A phenylalanine, the only aromatic residue of the site, sat in a loop just past a helix whose exposed face mixed small, hydrophobic and charged side chains. This surface belonged to the target, a DUF2922 domain-containing protein from Kurthia, and the binder was a 124-residue nanobody. Nothing was tested at the bench, so all structures and binding effects here are computed predictions.

Target sequence: MSKVLKMTFNLLPKGTFVVAVDGVKADVTETEVRTVMESIKASGVFKPKAGEIDSIASAEIVEQTTTPVIA

Starting nanobody: QVQLVESGGGLVQAGGSLRLSCAASGRTSSLHSVGWFRRAPGKEREFVATILFKLGMTFYTDSVKGRFTISRDHAKNTVSLQMNSLRPEDTAVYYCAALSRIGKRVGTESYDYWGQGTRVTVSA

Here is the predicted structure of the unmutated complex.
């Protein structure tokens, strides 16, 4: 079961921008994720059309399980 | 202090490949990422690719996606850029740069350490 790390940044003047990465380890720490998000912001790698990356908004681990009802 | 040394540049025909290497020495444990930037004649440095050491994430500028691959060799403290399907517009001096301090800076001004550059020329 793979997990997706969903990192959300606030934009100036408004809005959000999401970076999602598949296959993240199950035991990621807050410190690791904050370091990655600050590195993304500092690098300038993303230039969203809606605005400039301003700050960290949130980060989530998203995991989806599918249970079949009819095989 | 961290020193970065690029290698692997040269002359190649369009459609060809080159592999650049960035060797890091000194206090490399403080680094958060190493990336590649390039400067074509008369232009500003532009971002090419980066690898974030935490979680091993990689990101690329759109014009090189699918053609360039950035990778890290932990044992040798090197970061490499494999450049395939090269085009004349990829001609530039390529610099590796390292990010060690996270702050309020964005873009190239955020990078604390820079290599001297390696020239890549792609002929038609």
């Amino acid at each position: 079961m793979s997990k997706v790390l969903k990192m959300t940044f606030n934009l100036l003047p408004k809005g959000t921008f999401v970076v999602a990465v598949d296959g993240v380890k199950a035991d990621v720490t807050e410190t690791e994720v904050r370091t990655v998000m600050e590195s993304i912001k500092a690098s300038g790698v993303f230039k969203p059309k809606a605005g400039e990356i301003d700050s960290i908004a949130s980060a989530e681990i998203v995991e989806q399980t599918t249970t079949p009802v009819i095989a | 202090q961290v020193q970065l040394v690029e290698s692997g540049g040269g002359l190649v025909q369009a459609g060809g490949s080159l592999r650049l290497s960035c060797a890091a020495s000194g206090r490399t444990s403080s680094l958060h990422s190493v990336g590649w930037f390039r400067r074509a004649p008369g232009k500003e440095r532009e971002f090419v690719a980066t690898i974030l050491f935490k979680l091993g994430m990689t990101f690329y500028t759109d014009s090189v996606k699918g053609r360039f691959t950035i990778s890290r060799d932990h044992a040798k403290n090197t970061v490499s850029l494999q450049m395939n399907s090269l085009r004349p517009e990829d001609t530039a001096v390529y610099y590796c740069a390292a990010l060690s301090r996270i702050g309020k800076r964005v873009g190239t001004e955020s990078y604390d350490y820079w290599g001297q550059g390696t020239r890549v020329t792609v002929s038609a």

Numbering runs sequentially along each chain and follows no antibody scheme. In the starting design, which was the first lead, CDR2 lay against the target's helix and neighbouring strand and loop residues. CDR3 followed the helix from T35 to S43, and the binder's framework residue F47 rested on target V45.

## Step 1: L99→R

L99→R, in CDR3, was expected to reduce affinity sharply. Leucine had rested against target S39 and A42, while the arginine variant could not be placed reliably. A long, charged side chain probably fitted poorly against these small helix residues. Leucine was kept.

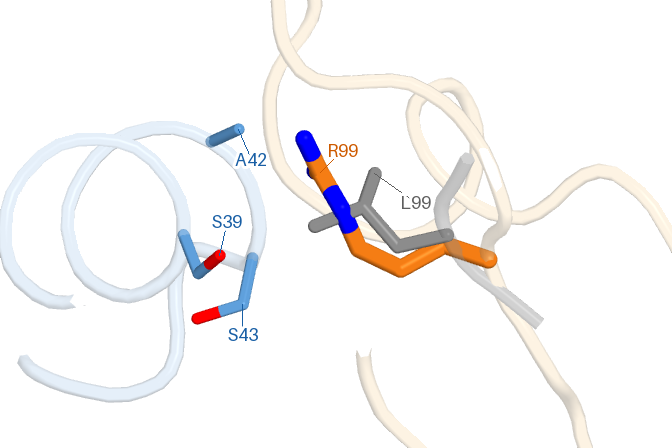
L99→R, with the old side chain in gray, the new one in orange and target S39, A42 and S43 in blue. In every panel, a dashed line is a polar contact in that particular model; the text follows the consensus of the predictions, so the two can differ.

## Step 2: L55→G

Predicted affinity fell with L55→G in CDR2. Leucine had touched target V28 and V36, and without it the binding mode was uncertain. Glycine has no side chain to cover those valines, so lost hydrophobic contact was the likely cost. The current lead stood.

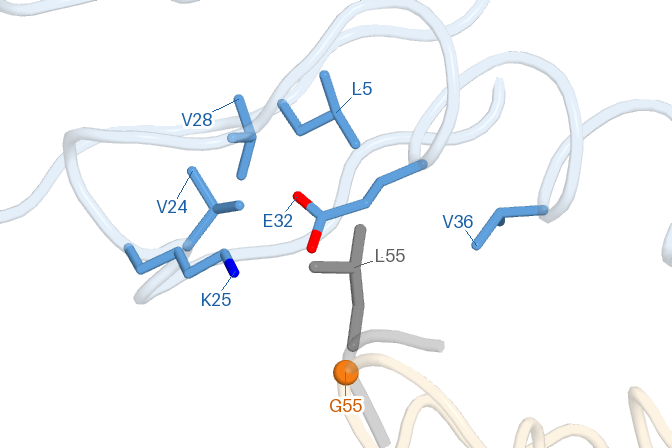
L55→G laid onto the earlier design's pose, near target K25, V28, E32 and V36.

## Step 3: F59→L

The CDR2 mutation F59→L was expected to weaken binding greatly. The ring had bridged target V19, I40 and F46, a hydrophobic patch drawn from strand, helix and loop. No dependable complex emerged with leucine, which is also nonpolar but may have been too small to span the patch.

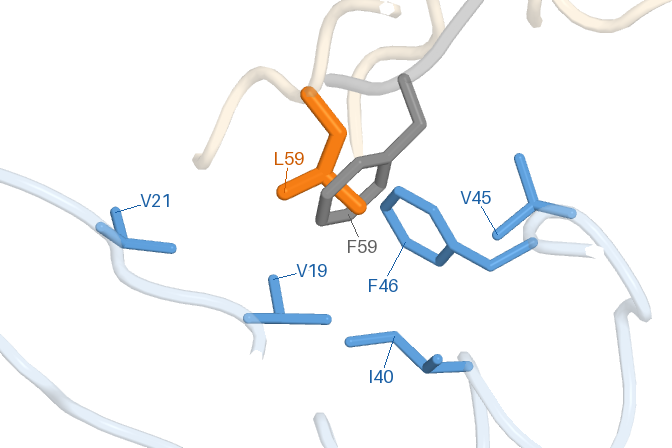
F59→L among target V19, V21, I40, V45 and F46.

## Step 4: G107→M

A large loss of predicted affinity followed G107→M in CDR3. The glycine backbone had hydrogen-bonded to the backbone of target A42, and the variant had no clear placement. Glycine allows turns that other residues strain to make, so methionine may have distorted the loop or crowded the end of the helix.

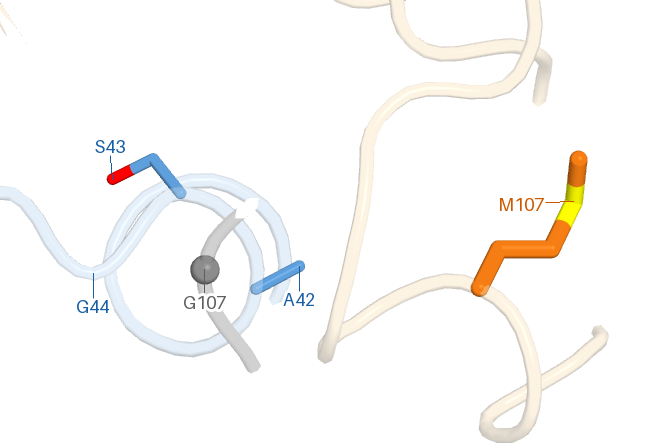
G107→M superimposed on the earlier pose, beside target A42, S43 and G44.

## Step 5: I102→D

With I102→D in CDR3, affinity was expected to drop steeply. Isoleucine had lain against target T35 and E38, whereas the variant's contacts could not be assigned. Aspartate removed nonpolar surface and would bring a negative charge close to the glutamate, both plausible penalties.

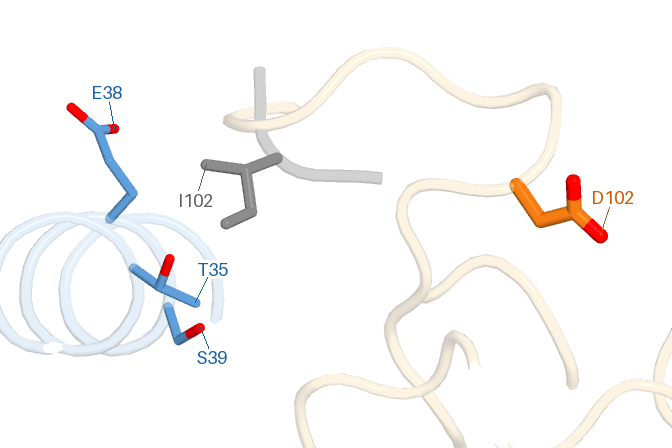
I102→D overlaid on the earlier pose, with target T35, E38 and S39.

## Step 6: I102→H

I102→H was expected to reduce affinity, though less severely than aspartate. Isoleucine's contacts with target T35 and E38 again gave way to an uncertain complex. Histidine avoids the negative charge, but its polar ring was presumably a poor substitute for a branched hydrocarbon. Isoleucine stayed.

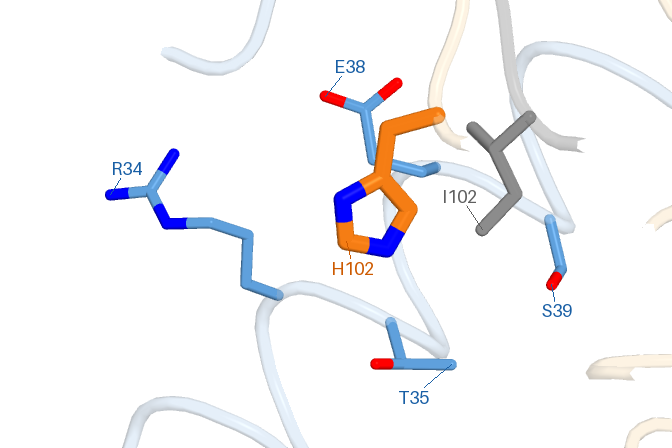
I102→H alongside target R34, T35, E38 and S39.

## Step 7: Y111→S

Modelled binding became much weaker with Y111→S in CDR3. Tyrosine had leaned on target S43 at the end of the helix, and the serine variant found no convincing arrangement. So short a side chain probably could not reach the surface that the ring had covered.

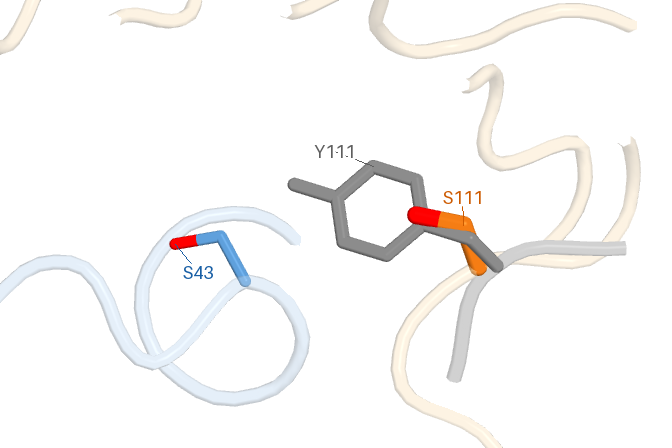
Y111→S laid onto the earlier pose, opposite target S43.

## Step 8: S110→L

S110→L, also in CDR3, lowered the expected affinity. Serine had both touched target A42 and hydrogen-bonded to its backbone. The variant's geometry was unresolved, but a bulkier leucine may have hindered that close approach. The starting design remained the current lead.

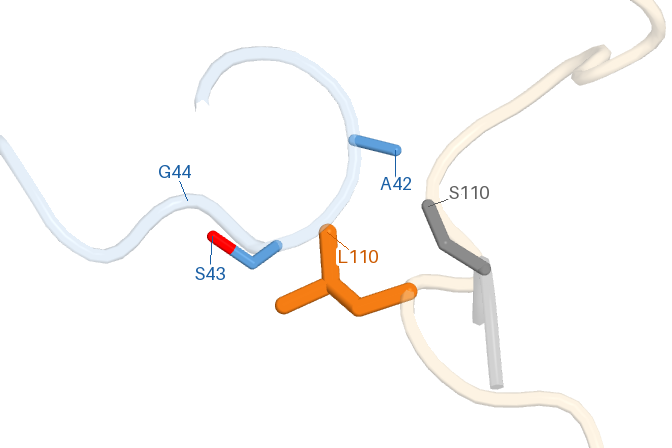
S110→L next to target A42, S43 and G44.

## Step 9: Y111→W

Y111→W was expected to enhance affinity greatly. Tryptophan kept tyrosine's contact with target S43 and added a hydrogen bond to that residue's backbone, while binder I102 gained a contact with target S39. An indole offers a broad face and an NH donor, which plausibly suited a helix end, where backbone carbonyls are often free. This variant became the current lead.

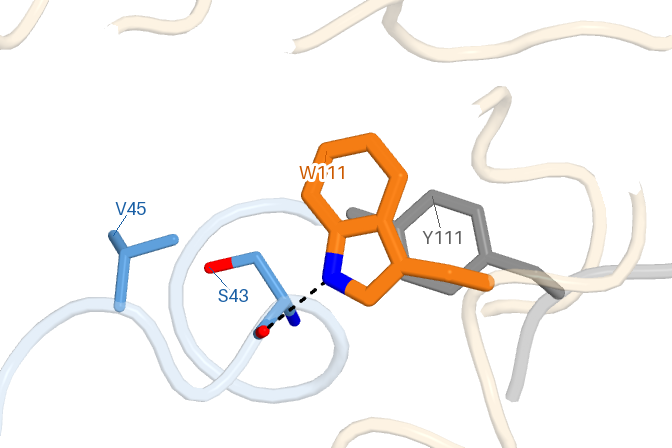
Y111→W with target S43 and V45.

## Step 10: L55→Y

In CDR2, L55→Y was expected to reduce affinity greatly. Leucine in the current lead nestled among target K25, V28, E32 and V36, but the tyrosine variant could not be positioned with confidence. Taken with the glycine result, this suggested a recess that needed filling yet had little room for a phenol ring.

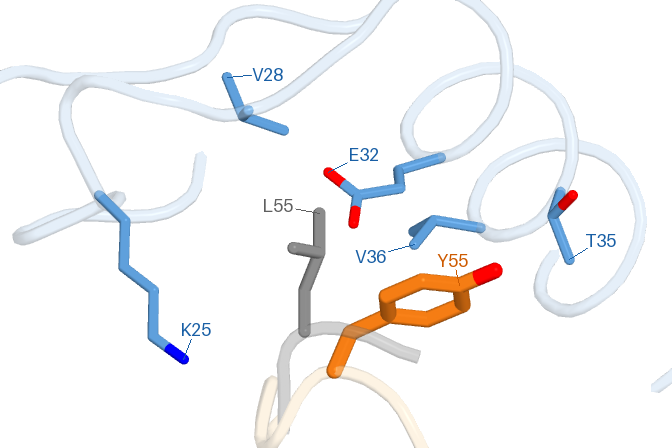
L55→Y amid target K25, V28, E32, T35 and V36.

## Step 11: R105→L

Computed affinity declined sharply with R105→L in CDR3. Arginine had made no persistent contact with the target, and the leucine variant gave no trustworthy complex, so the contacts did not explain the result. An effect on the loop's own shape was one possibility. Arginine was retained.

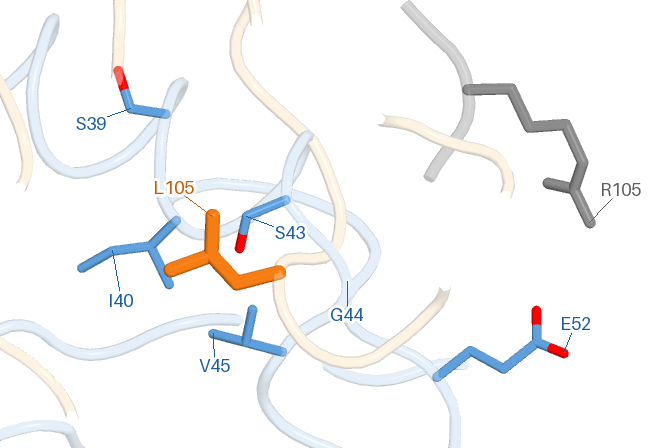
R105→L placed on the earlier pose, with target S39, I40, S43, G44, V45 and E52.

## Step 12: K54→Q

The CDR2 mutation K54→Q was expected to enhance affinity. Glutamine met target E32, T35 and V36 just as lysine had, and elsewhere binder V106 lost its contact with target K41. Neither observation explained the gain, although a neutral amide may be easier than a charge to hold against this partly nonpolar surface. Q54 joined W111 in the current lead.

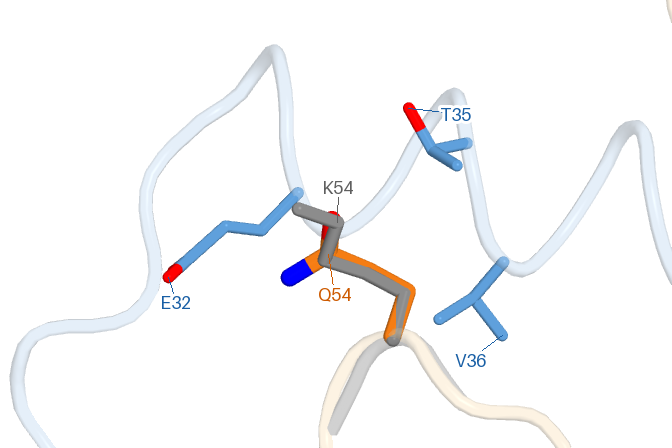
K54→Q against target E32, T35 and V36.

## Step 13: M57→I

Predicted affinity rose with M57→I in CDR2. Both side chains lay against target V21 and V36, so the benefit was not a matter of new partners. Isoleucine is branched and less flexible, and perhaps fitted the valines more snugly or gave up less freedom on binding. It was carried forward with Q54 and W111.

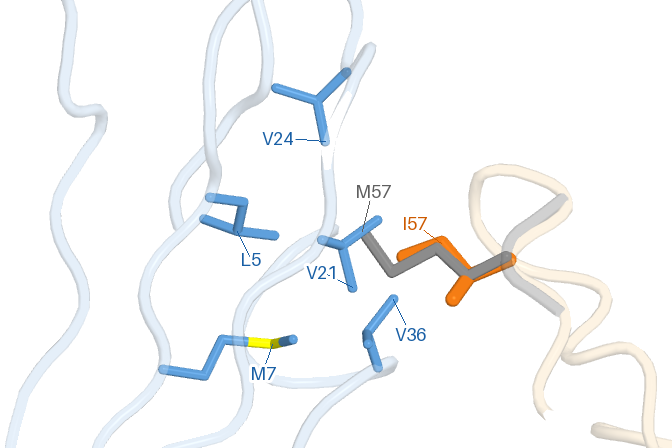
M57→I near target L5, M7, V21, V24 and V36.

## Step 14: G103→H

G103→H, in CDR3, was expected to leave affinity about unchanged. Glycine had only grazed target E38, whereas histidine settled against it. Extra contact with a flexible, charged side chain apparently added little, and the current lead kept glycine.

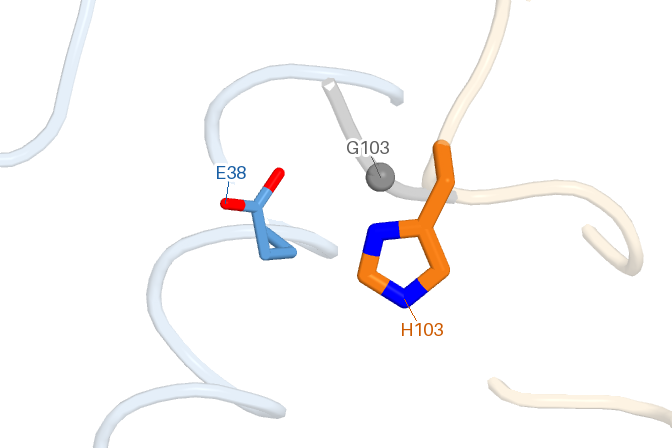
G103→H beside target E38.

## Step 15: I102→W

A reduction in affinity was predicted for I102→W. Isoleucine by then reached target T35, E38, S39 and A42. Tryptophan held on to all but A42, and binder L99 lost its contact with target S39. The large ring may have disturbed neighbouring packing, consistent with a preference here for a compact nonpolar residue. The mutation was dropped.

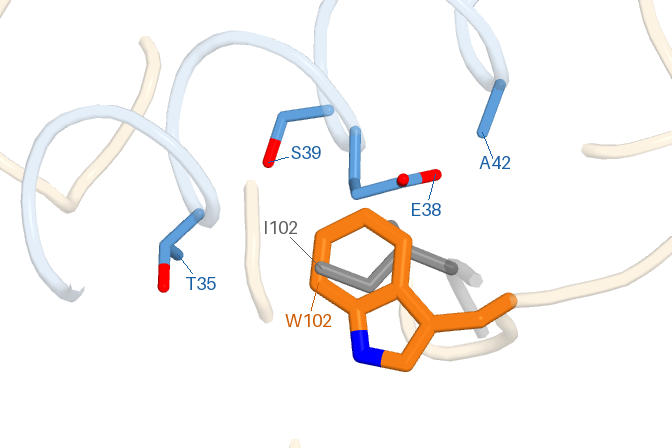
I102→W along target T35, E38, S39 and A42.

## Step 16: L99→H

L99→H was expected to cut affinity substantially. In the current lead, leucine covered target S39, A42 and S43, while histidine touched the serines but missed the alanine. Its flat, polar ring probably matched that methyl group less well than leucine's hydrocarbon branches did.

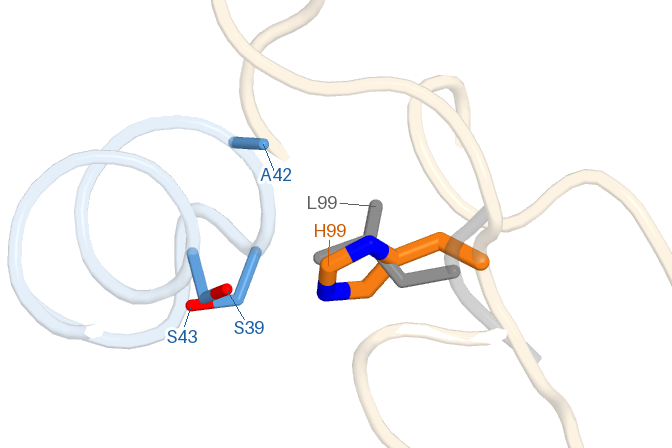
L99→H facing target S39, A42 and S43.

## Step 17: L52→Q

For L52→Q in CDR2, the prediction was much weaker binding. Leucine had contacted target S39 and I40, and glutamine met V36 instead. Binder L55 lost target E32 and binder F59 lost target V21, although binder G107 regained a backbone hydrogen bond with target A42. A polar amide in this hydrophobic patch likely unsettled CDR2 by more than that bond could repay.

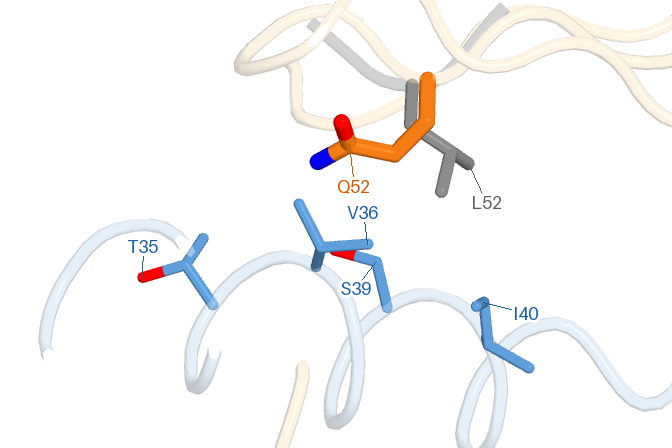
L52→Q over target T35, V36, S39 and I40.

## Step 18: L55→N

Expected affinity fell steeply with L55→N. Leucine had been seated against target V28, E32 and V36, and no reliable binding geometry was found for asparagine. It has a similar branching pattern but is smaller and polar, which suggested that the valines called for hydrophobicity as well as the right size.

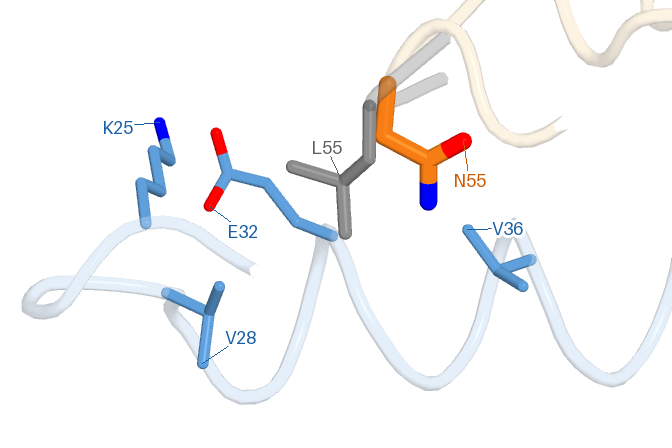
L55→N overlaid on the earlier pose, with target K25, V28, E32 and V36.

## Step 19: L99→P

L99→P was expected to reduce affinity severely. Leucine's contacts with target S39, A42 and S43 gave way to a poorly defined complex. Proline is shorter and constrains the backbone, so it may have both lost reach and bent CDR3. Like arginine and histidine, it apparently could not reproduce leucine's fit, and the current lead stood.

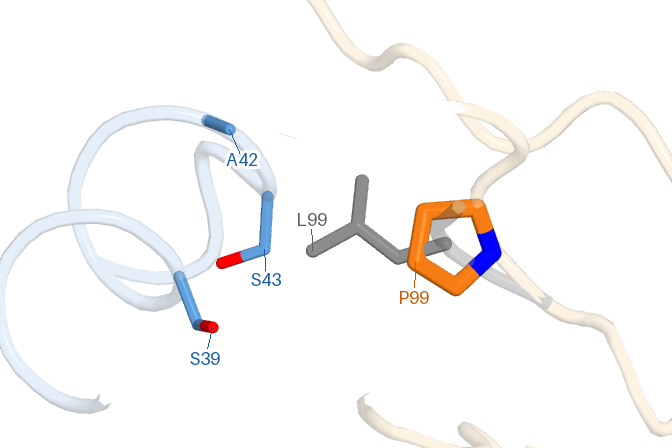
L99→P near target S39, A42 and S43.

## The resulting design

The best design overall carried K54→Q, M57→I and Y111→W. It was expected to bind far more strongly than the start, and its interface was predicted with confidence.

Final nanobody: QVQLVESGGGLVQAGGSLRLSCAASGRTSSLHSVGWFRRAPGKEREFVATILFQLGITFYTDSVKGRFTISRDHAKNTVSLQMNSLRPEDTAVYYCAALSRIGKRVGTESWDYWGQGTRVTVSA

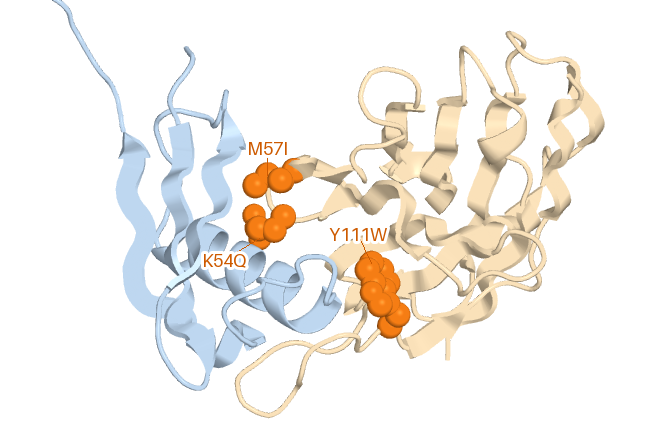
The whole final complex, with the target in pale blue, the binder in pale orange and the side chains changed by K54→Q, M57→I and Y111→W as orange spheres.

## What the target wanted from a binder

The predictions favored a hydrophobic CDR2 over the patch formed by target V19, V21, V28, V36, I40 and F46. On the binder, that meant leucine at 52 and 55, isoleucine over methionine at 57, and phenylalanine over leucine at 59. Glutamine was preferred to lysine at 54, even beside target E32. Framework F47 extended the nonpolar contact to target V45, though it was never varied.

In CDR3, they favored the medium-sized aliphatic residues L99 and I102 along the helix, and tryptophan at 111 to cover target S43 and hydrogen-bond to its backbone. In the final model, binder E109 and S110 made backbone hydrogen bonds to target A42, and E109, also never varied, formed a salt bridge with target K47. Binder R105, G107 and S110 each outperformed the one replacement tried, even though R105 and G107 had no steady target contact in that model.

The predictions argued against polar or charged residues at binder positions 52, 55, 99 and 102, large rings at 55 and 102, proline at 99, and trimming the side chains at 55, 59 or 111.